The target was the glycine cleavage system protein GcvH from Wielerella bovis: MMSQIPENLAYTAEHQWLRTETNGIATIGITDYAQETLGDIIFVELPKIGDFLSAQQHAATVESVKSASDVYCPVAGEVVAINTALLDAPELANSQAYDTGWFFQIRPSADADFAALLTAEQYAKEIDE

The starting antibody Fv, with VH and VL each numbered sequentially, was: VH: EVKLLESGPGLVQPSQTLSLTCTVSGFSLTENDVSWVRQPPGKGLEWIAAIDYSGKELYNSALKSRLSINRDTSKSQVFLKMNSLQTEDTAIYFCTRLDLVYPNAYWGPGTMVTVSS VL: DIQMTQSPPSLSASLGDKVTITCQASQDIVGFLAWYQQKPGKAPRQLIRYAKVLELGTPSRFSGSGSGRDFSFSISNVASEDIASYYCLQLGNGFTFGAGTKLEIK

Here is the predicted structure of the unmutated complex.
């Protein structure tokens, strides 16, 4: 089965997705490809509200029964929310990667570089689907 | 292929209610925002309402008391209702998918609404 | 609602001129601003997204800059096909168009 890559999200080569909300907040999670590669996720460590993150800065950690992986911030911003449901039910990152399995939200900074992010088509080529 | 197409009544009388439909294809309403924008003849663009991917409604505050936006995601349709029409509501009404991250905004061709007795 | 103050309301330029249009937001919108071109009888066309990223098909003589509250749009080497109205659109919190700028060639 091919991984799902929603057409309207932005992506990183490190397998994060980003959705811009109508209030200018960006929501971030890991892709379907990433959760498939990791296997059953058992633990997530999230950033702290108020953290200022640079593009590609470590923001979260994901642990599965097979491995651990870093989750990076796609663009520069301040963390304004975290998904506390993942602390109780990390498997949401597997089953609901693009929905309730989101990780954190940022308010992008003025120097956020959205143009550096990949489209769904570019991401599909990146993971060779 | 992303497409948006407006349909509406063309001519309406003052004090009546406008009902417009935007039919979309090539994308999901549960993953995208849709806006309505109008342009009176010879005047500028005015954003009037949106419904976001989660179903949250946004309105231009100057018009909010007369506006209602909703959708039927299974039919890929977005609806705009505007009460108490006046002649200054005469405009071309566009539906559009505005997106900061993806290249190119997508616009319907627009539908003319004339409010006249 | 976020207010957008666009200036000037009209411009008259000679072929080959550089022209600049500005938009000022009432609140910080980071870079969530687009620039639109509209020719008479046509739907608007987005030329620039995220304040400064040219859309595919936008000639390189168009440019955008700014962040926060103050934004600029420039056309270098103005050509006859640039006769149009231009609008900024903020998308940082809700949506607001500027009042528009009509460009004419003298």
């Amino acid at each position: 089965m091919m991984s799902q890559i929603p057409e309207n999200l932005a992506y990183t080569a490190e397998h994060q997705w980003l959705r811009t909300e109508t209030n200018g907040i960006a929501t971030i999670g890991i892709t379907d490809y990433a959760q498939e590669t990791l296997g059953d996720i058992i633990f997530v460590e999230l950033p702290k509200i108020g953290d200022f993150l640079s593009a590609q800065q470590h923001a979260a950690t994901v642990e599965s029964v097979k491995s651990a992986s870093d989750v990076y911030c796609p663009v520069a911003g301040e963390v304004v929310a975290i998904n506390t449901a993942l602390l109780d039910a990390p498997e949401l990152a597997n089953s609901q990667a693009y929905d309730t399995g989101w990780f954190f939200q940022i308010r992008p900074s003025a120097d956020a570089d959205f143009a550096a992010l990949l489209t769904a088509e570019q991401y599909a080529k990146e993971i060779d689907e | 292929e992303v497409k948006l197409l407006e349909s509406g009544p063309g001519l309406v009388q003052p004090s009546q209610t406008l009902s417009l439909t935007c039919t979309v294809s090539g994308f999901s309403l549960t993953e995208n925002d849709v806006s309505w924008v109008r342009q009176p003849p010879g005047k500028g663009l005015e954003w009037i309402a949106a419904i976001d991917y989660s179903g949250k409604e946004l309105y231009n505050s100057a018009l909010k008391s007369r506006l209602s936006i909703n959708r039927d995601t299974s039919k890929s349709q977005v609806f705009l209702k505007m009460n108490s029409l006046q002649t200054e509501d005469t405009a071309i009404y566009f539906c559009t998918r505005l997106d900061l991250v993806y290249p190119n905004a997508y616009w319907g061709p627009g539908t003319m609404v004339t409010v006249s007795s | 609602d976020i207010q957008m103050t666009q200036s000037p309301p009209s411009l008259s330029a000679s072929l080959g001129d550089k022209v600049t249009i500005t938009c000022q937001a009432s609140q910080d919108i980071v870079g969530f601003l687009a620039w639109y071109q509209q020719k008479p009888g046509k739907a608007p066309r987005q030329l620039i997204r995220y304040a400064k990223v040219l859309e595919l098909g936008t000639p390189s003589r168009f440019s955008g800059s700014g962040s926060g509250r103050d934004f600029s749009f420039s056309i270098s080497n103005v050509a006859s096909e640039d006769i149009a109205s231009y609008y900024c659109l903020q998308l940082g919190n809700g949506f607001t168009f500027g009042a528009g700028t009509k460009l004419e060639i003298k």

All structures and changes in binding described here were predicted by computation, and none was confirmed by measurement.

Once VL F95L was introduced, the Fv became a weaker binder in the prediction. In CDR-L3, the F95 ring had packed against target T22, whereas leucine kept no steady contact. New contacts elsewhere, including VH L58 with T22 and a salt bridge from VH R97 to target E7, did not compensate. The smaller side chain probably could not reach the threonine as the ring had. The starting design remained the reference.

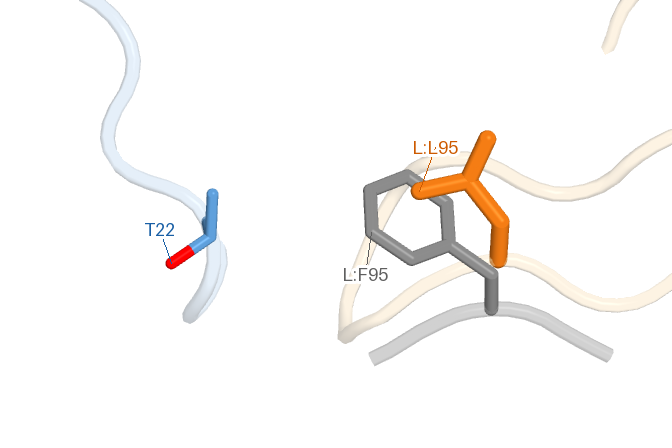
VL F95L beside target T22, with the old side chain in gray, the new one in orange and target residues in blue. Here and below, any dashes link polar atoms that lie close in one sampled model; the text goes by what most predictions agree on, which may be fewer bonds.

Predicted binding after VH E31L was about the same. The CDR-H1 glutamate had only grazed target P6 and N8. Leucine packed against P6 and made a backbone hydrogen bond to N8. A hydrophobic side chain suits a proline neighbor, but these additions brought no clear benefit, and the mutation was not kept.

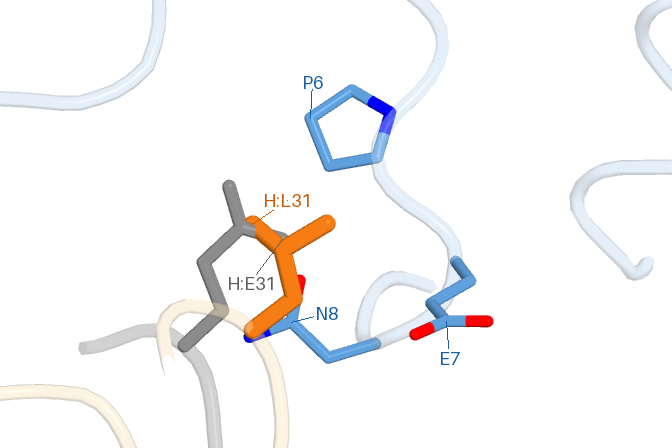
VH E31L with target P6, E7 and N8.

The modelled grip of the VH N32Q mutant on the target loosened. Both asparagine and glutamine at this CDR-H1 position packed against target N8, but in the mutant VH V101 lost its contact with target T20. The extra methylene may have nudged the neighboring CDR-H3 out of place while adding nothing itself. Asparagine was retained.

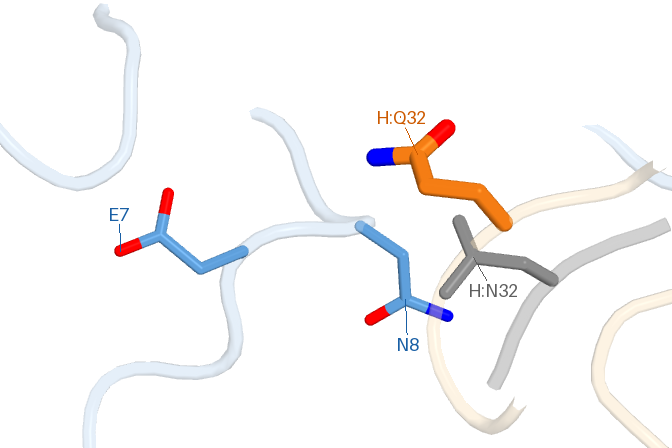
VH N32Q with target E7 and N8.

Computationally, the mutant carrying VH N32G + Y53I bound far less favorably than the reference. N32 in CDR-H1 had rested against target N8, while Y53 in CDR-H2 had packed against target R19 and E21 and hydrogen-bonded to E21. The mutant could not be placed on the target with confidence, so its contacts were unknown. Glycine has no side chain and isoleucine has neither ring nor hydroxyl, so two points of support may have gone at once. Neither mutation could be blamed individually, and both were dropped.

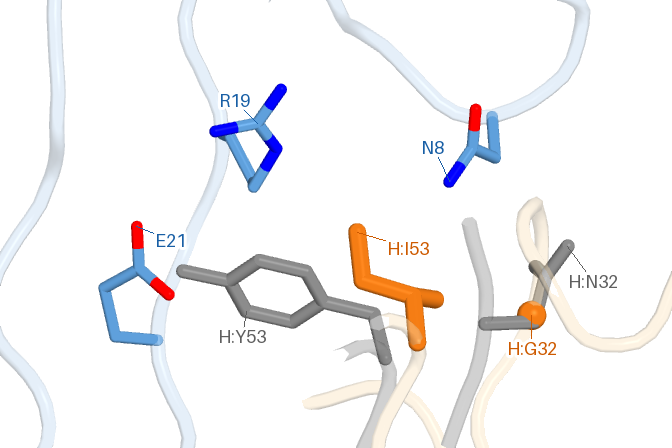
VH N32G + Y53I laid onto the reference pose, with target N8, R19 and E21.

With VH D33Y, predicted affinity for the target worsened. The CDR-H1 aspartate had been in marginal contact with target T22, and the much larger tyrosine found no lasting partner, although VH L58 gained packing against T22. The contacts gave no clear cause; the ring may simply have fitted poorly among the binder's own loops. Aspartate stayed.

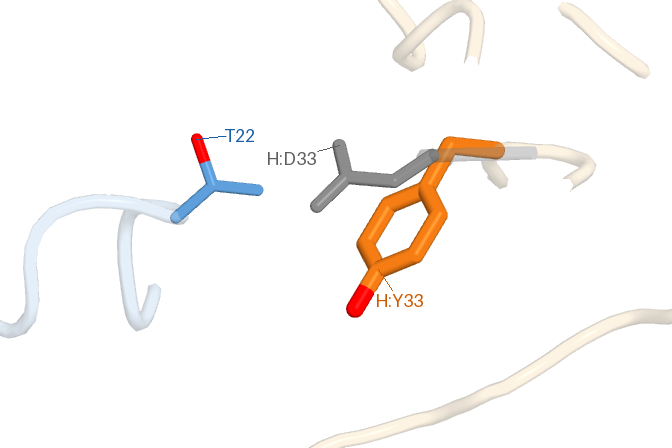
VH D33Y with target T22.

Once VL V30L was introduced, the Fv was predicted to bind more weakly. The CDR-L1 valine had packed against target A110, and leucine lay against target P108 instead. VH R97 gained a salt bridge to target E7 and VL F32 reached target T20, without rescuing the mutant. The compact valine seemed to fit this target loop better than a longer side chain, and it was retained.

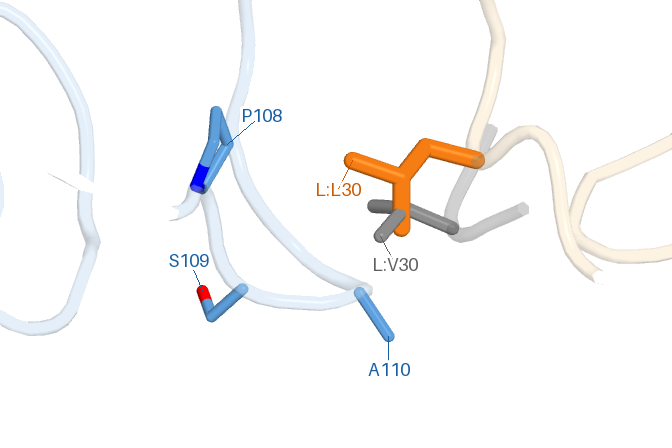
VL V30L with target P108, S109 and A110.

Binding after VH Y102F was computed to be essentially unchanged. In CDR-H3, tyrosine had hydrogen-bonded to the backbone of target E7 and L9 and packed against E7, N8, L9 and T119. Phenylalanine, lacking the hydroxyl, settled against a more hydrophobic set of target residues: L9, A10, L117, L118 and T119. VL Y50 also gained a hydrogen bond to the backbone of target A112, and VL F32 traded target G24 for T20. The new contacts apparently balanced the lost ones, and the reference was left as it was.

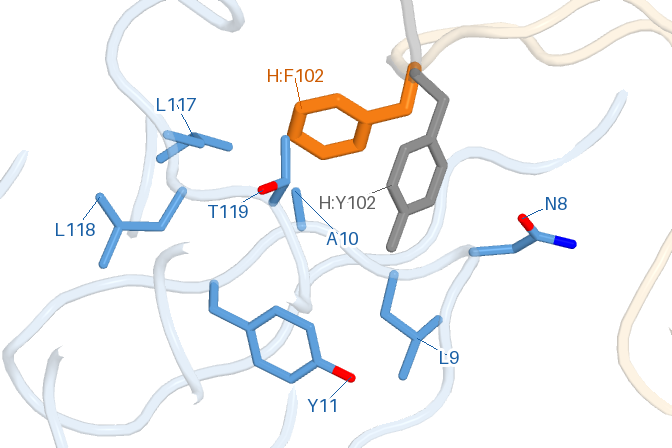
VH Y102F with target N8, L9, A10, Y11, L117, L118 and T119.

The predicted grip of the VL G31M mutant on the target tightened. Glycine at this CDR-L1 position had made no steady contact, whereas methionine packed against target D113 and F114. Its flexible, nonpolar side chain suits an aromatic neighbor and probably filled unused space. Elsewhere, VH L58, VL F32 and VL N93 gained packing against target T22, T20 and N23, respectively, while VH N32, VH V101 and VL F32 let go of target N8, T20 and G24. This mutant became the reference.

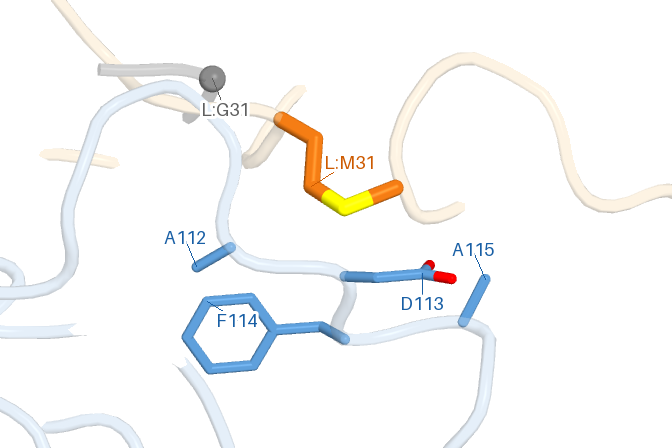
VL G31M with target A112, D113, F114 and A115.

Computationally, the mutant carrying VL F95Y bound comparably to the reference. Tyrosine only brushed target T22, where phenylalanine had packed against it, and VH Y53 lost its packing against target E21. Given the earlier result with leucine, this suggested that position 95 preferred an aromatic ring, although contact with T22 could not be the whole reason. The hydroxyl offered no evident advantage, so phenylalanine stayed.

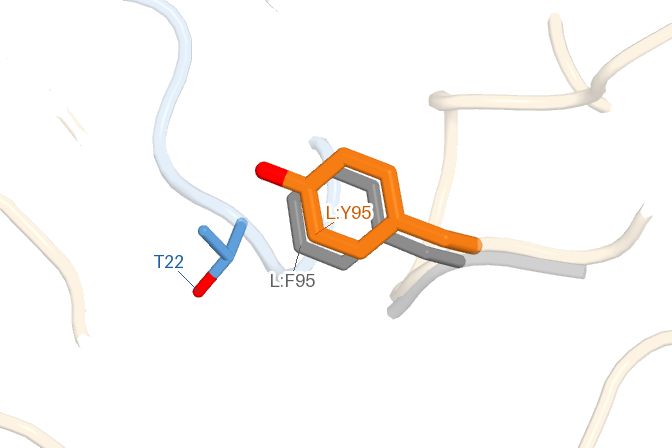
VL F95Y with target T22.

With VL F32L, predicted affinity for the target improved. The CDR-L1 phenylalanine had packed against target T20 and F114, and leucine kept only F114. VH L100 also lost contact with T20, but the neighboring VL M31 extended its packing to target A115. The smaller hydrophobic residue may have let the loop settle more closely around F114 and A115, which would have mattered more than the contacts with T20. The mutation joined VL G31M in the new reference.

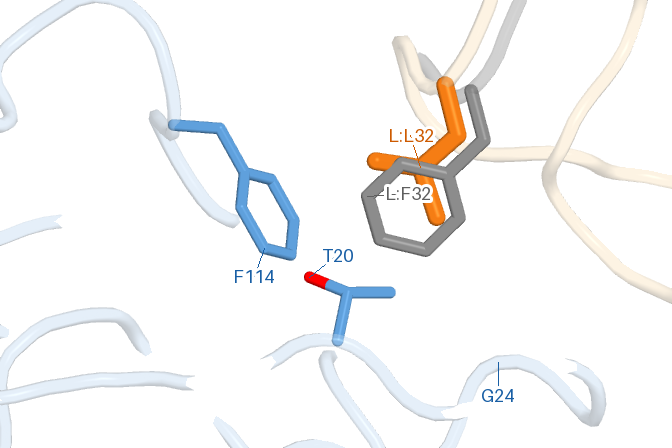
VL F32L with target T20, G24 and F114.

Once VL G92A was introduced, the modelled Fv was neither a tighter nor a weaker binder. Glycine and alanine at this CDR-L3 position made the same backbone-to-backbone hydrogen bond with target G24. That bond needs no side chain, and the added methyl group appeared to be tolerated without contributing anything. The mutation was not carried forward.

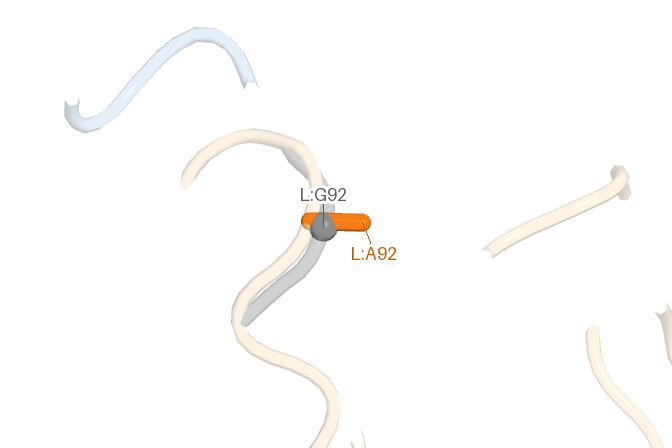
VL G92A, with no target residue close enough to be drawn.

Predicted binding after VH D52T was weaker. Aspartate and threonine at this CDR-H2 position each made only glancing contact with target T22, so the contacts did not explain the difference. Losing the carboxylate or adding a branched side chain might have disturbed the loop that presents VH Y53. Aspartate was retained.

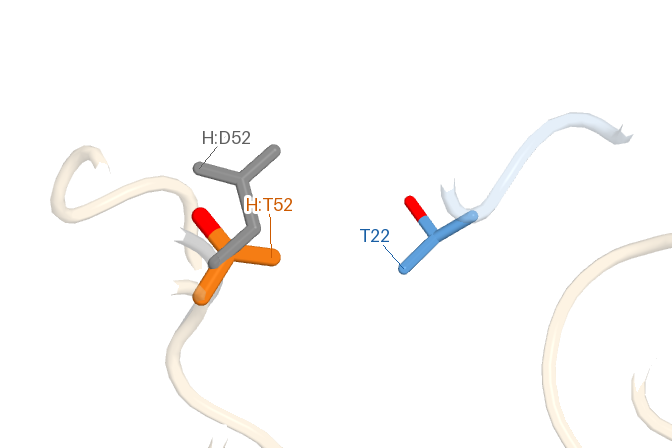
VH D52T with target T22.

The computed grip of the VL N93R mutant on the target loosened. The CDR-L3 asparagine had packed against target N23, while arginine merely skimmed target T22 and N23 and formed no salt bridge. A long, positively charged side chain was probably a poor match for this small, polar stretch of loop. The reference did not change.

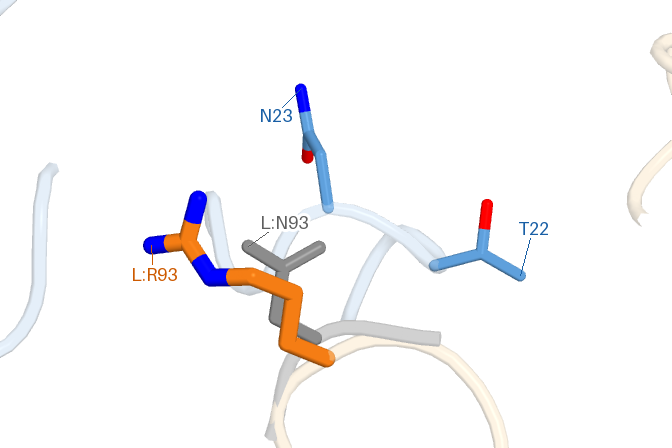
VL N93R with target T22 and N23.

Computationally, the mutant carrying VH N104W bound much less favorably than the reference. Neither asparagine nor tryptophan at this CDR-H3 position made steady contact with the target, leaving the large drop unexplained by direct contacts. The bulky indole could have distorted CDR-H3 or its packing against VL. The mutation was discarded.

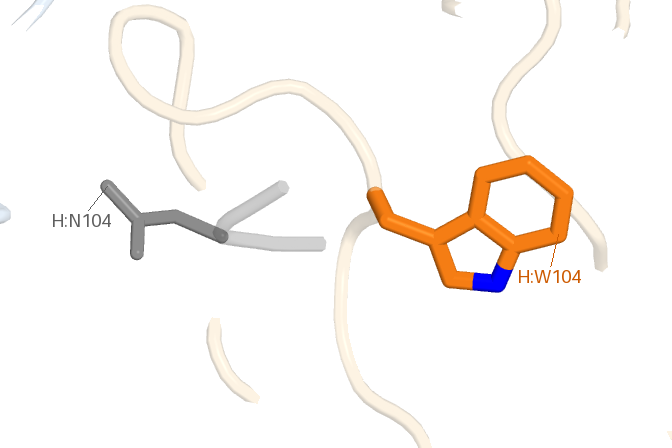
VH N104W, with the reference laid onto the mutant's pose and no target residue near enough to be drawn.

With VL E55L + N93D, predicted affinity for the target improved. Position 55 in CDR-L2 had no steady target contact as either glutamate or leucine. At position 93, aspartate gave up the asparagine's packing against target N23 and only grazed T22 and N23, much as arginine had. Loss of that packing was therefore unlikely to be the sole reason for the arginine result, and size or charge may have mattered more. The contacts did not account for the gain, and neither mutation could be credited alone. Both entered the reference.

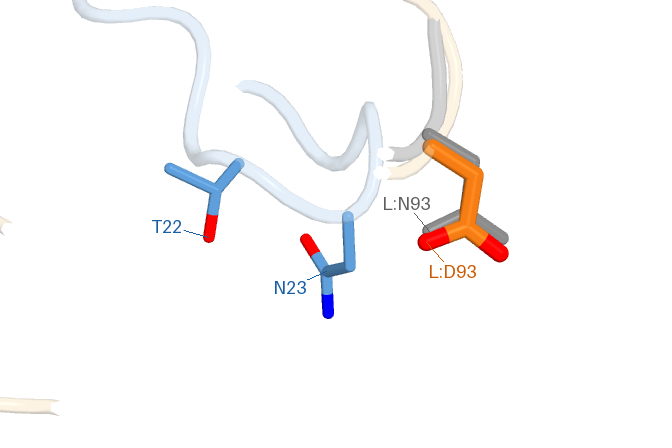
VL N93D with target T22 and N23.

Once VH Y102P was introduced, the Fv was predicted to bind about as tightly as before. In this reference, the CDR-H3 tyrosine packed only against target E7 and N8, and proline kept the E7 contact. VH Y106 gained a hydrogen bond to E7, while VL Y50 lost its packing against target A115. As with phenylalanine, neighboring contacts seemed able to absorb the change, suggesting that tyrosine was not essential here. The mutation was not kept.

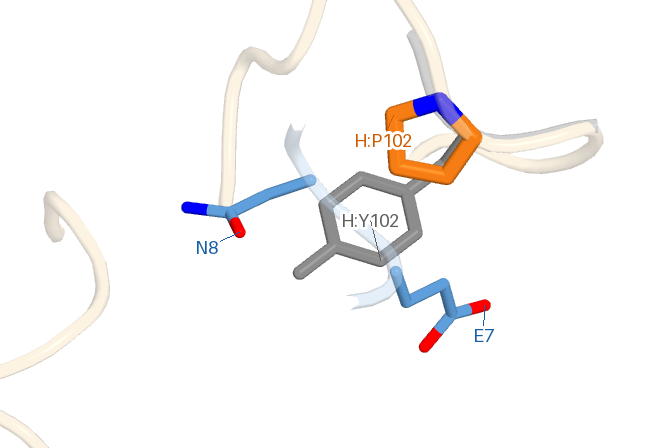
VH Y102P with target E7 and N8.

The best design overall carried VL G31M + F32L + E55L + N93D and an unchanged VH. It was predicted to bind far better than the starting Fv, with a confidently modelled interface, and its sequence was: VH: EVKLLESGPGLVQPSQTLSLTCTVSGFSLTENDVSWVRQPPGKGLEWIAAIDYSGKELYNSALKSRLSINRDTSKSQVFLKMNSLQTEDTAIYFCTRLDLVYPNAYWGPGTMVTVSS VL: DIQMTQSPPSLSASLGDKVTITCQASQDIVMLLAWYQQKPGKAPRQLIRYAKVLLLGTPSRFSGSGSGRDFSFSISNVASEDIASYYCLQLGDGFTFGAGTKLEIK

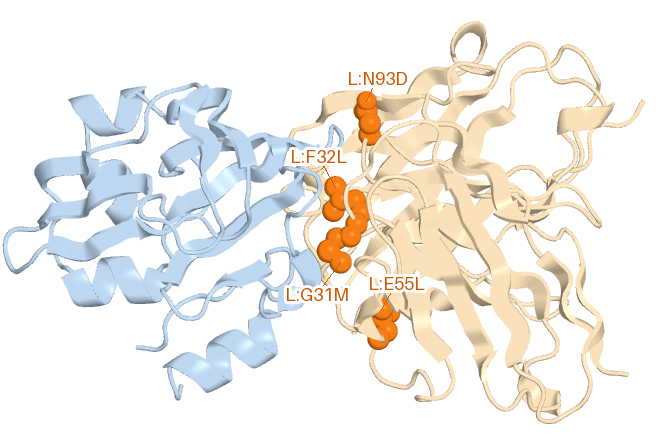
The whole final complex, with the target in pale blue, the binder in pale orange and side chains that differ from the start as orange spheres.

Taken together, the predictions favored close hydrophobic packing around target F114 and A115. In the best design, VL V30, M31, L32 and Y50 surrounded F114, while VL M31, Y50, K52 and V53 met A115. Both gains traceable to a single mutation came from this patch. The preferred CDR-L1 had a compact valine at 30, a flexible methionine at 31 and leucine in place of the ring at 32.

Along target R19 to G24, the predictions favored keeping the backbone hydrogen bonds from VL G92 and G94 to G24 and T22, with an aromatic residue at VL 95 and with VH L58 also against T22. VH Y53 hydrogen-bonded to and packed against R19 and E21, although its contribution was never tested alone. A short polar or acidic residue appeared to suit VL 93, with aspartate supported only in combination with VL E55L. Target E7 to L9 was held by VH V101, VH Y102 and the backbone of VH E31, and positions 31 and 102 tolerated quite different side chains.

The predictions argued against enlarging VH N32, D33 or N104 or VL V30, and against leucine at VL 95, arginine at VL 93, threonine at VH 52 and the combination VH N32G + Y53I. Several of these positions had little or no contact with the target, so an apparently idle residue was not necessarily free to change.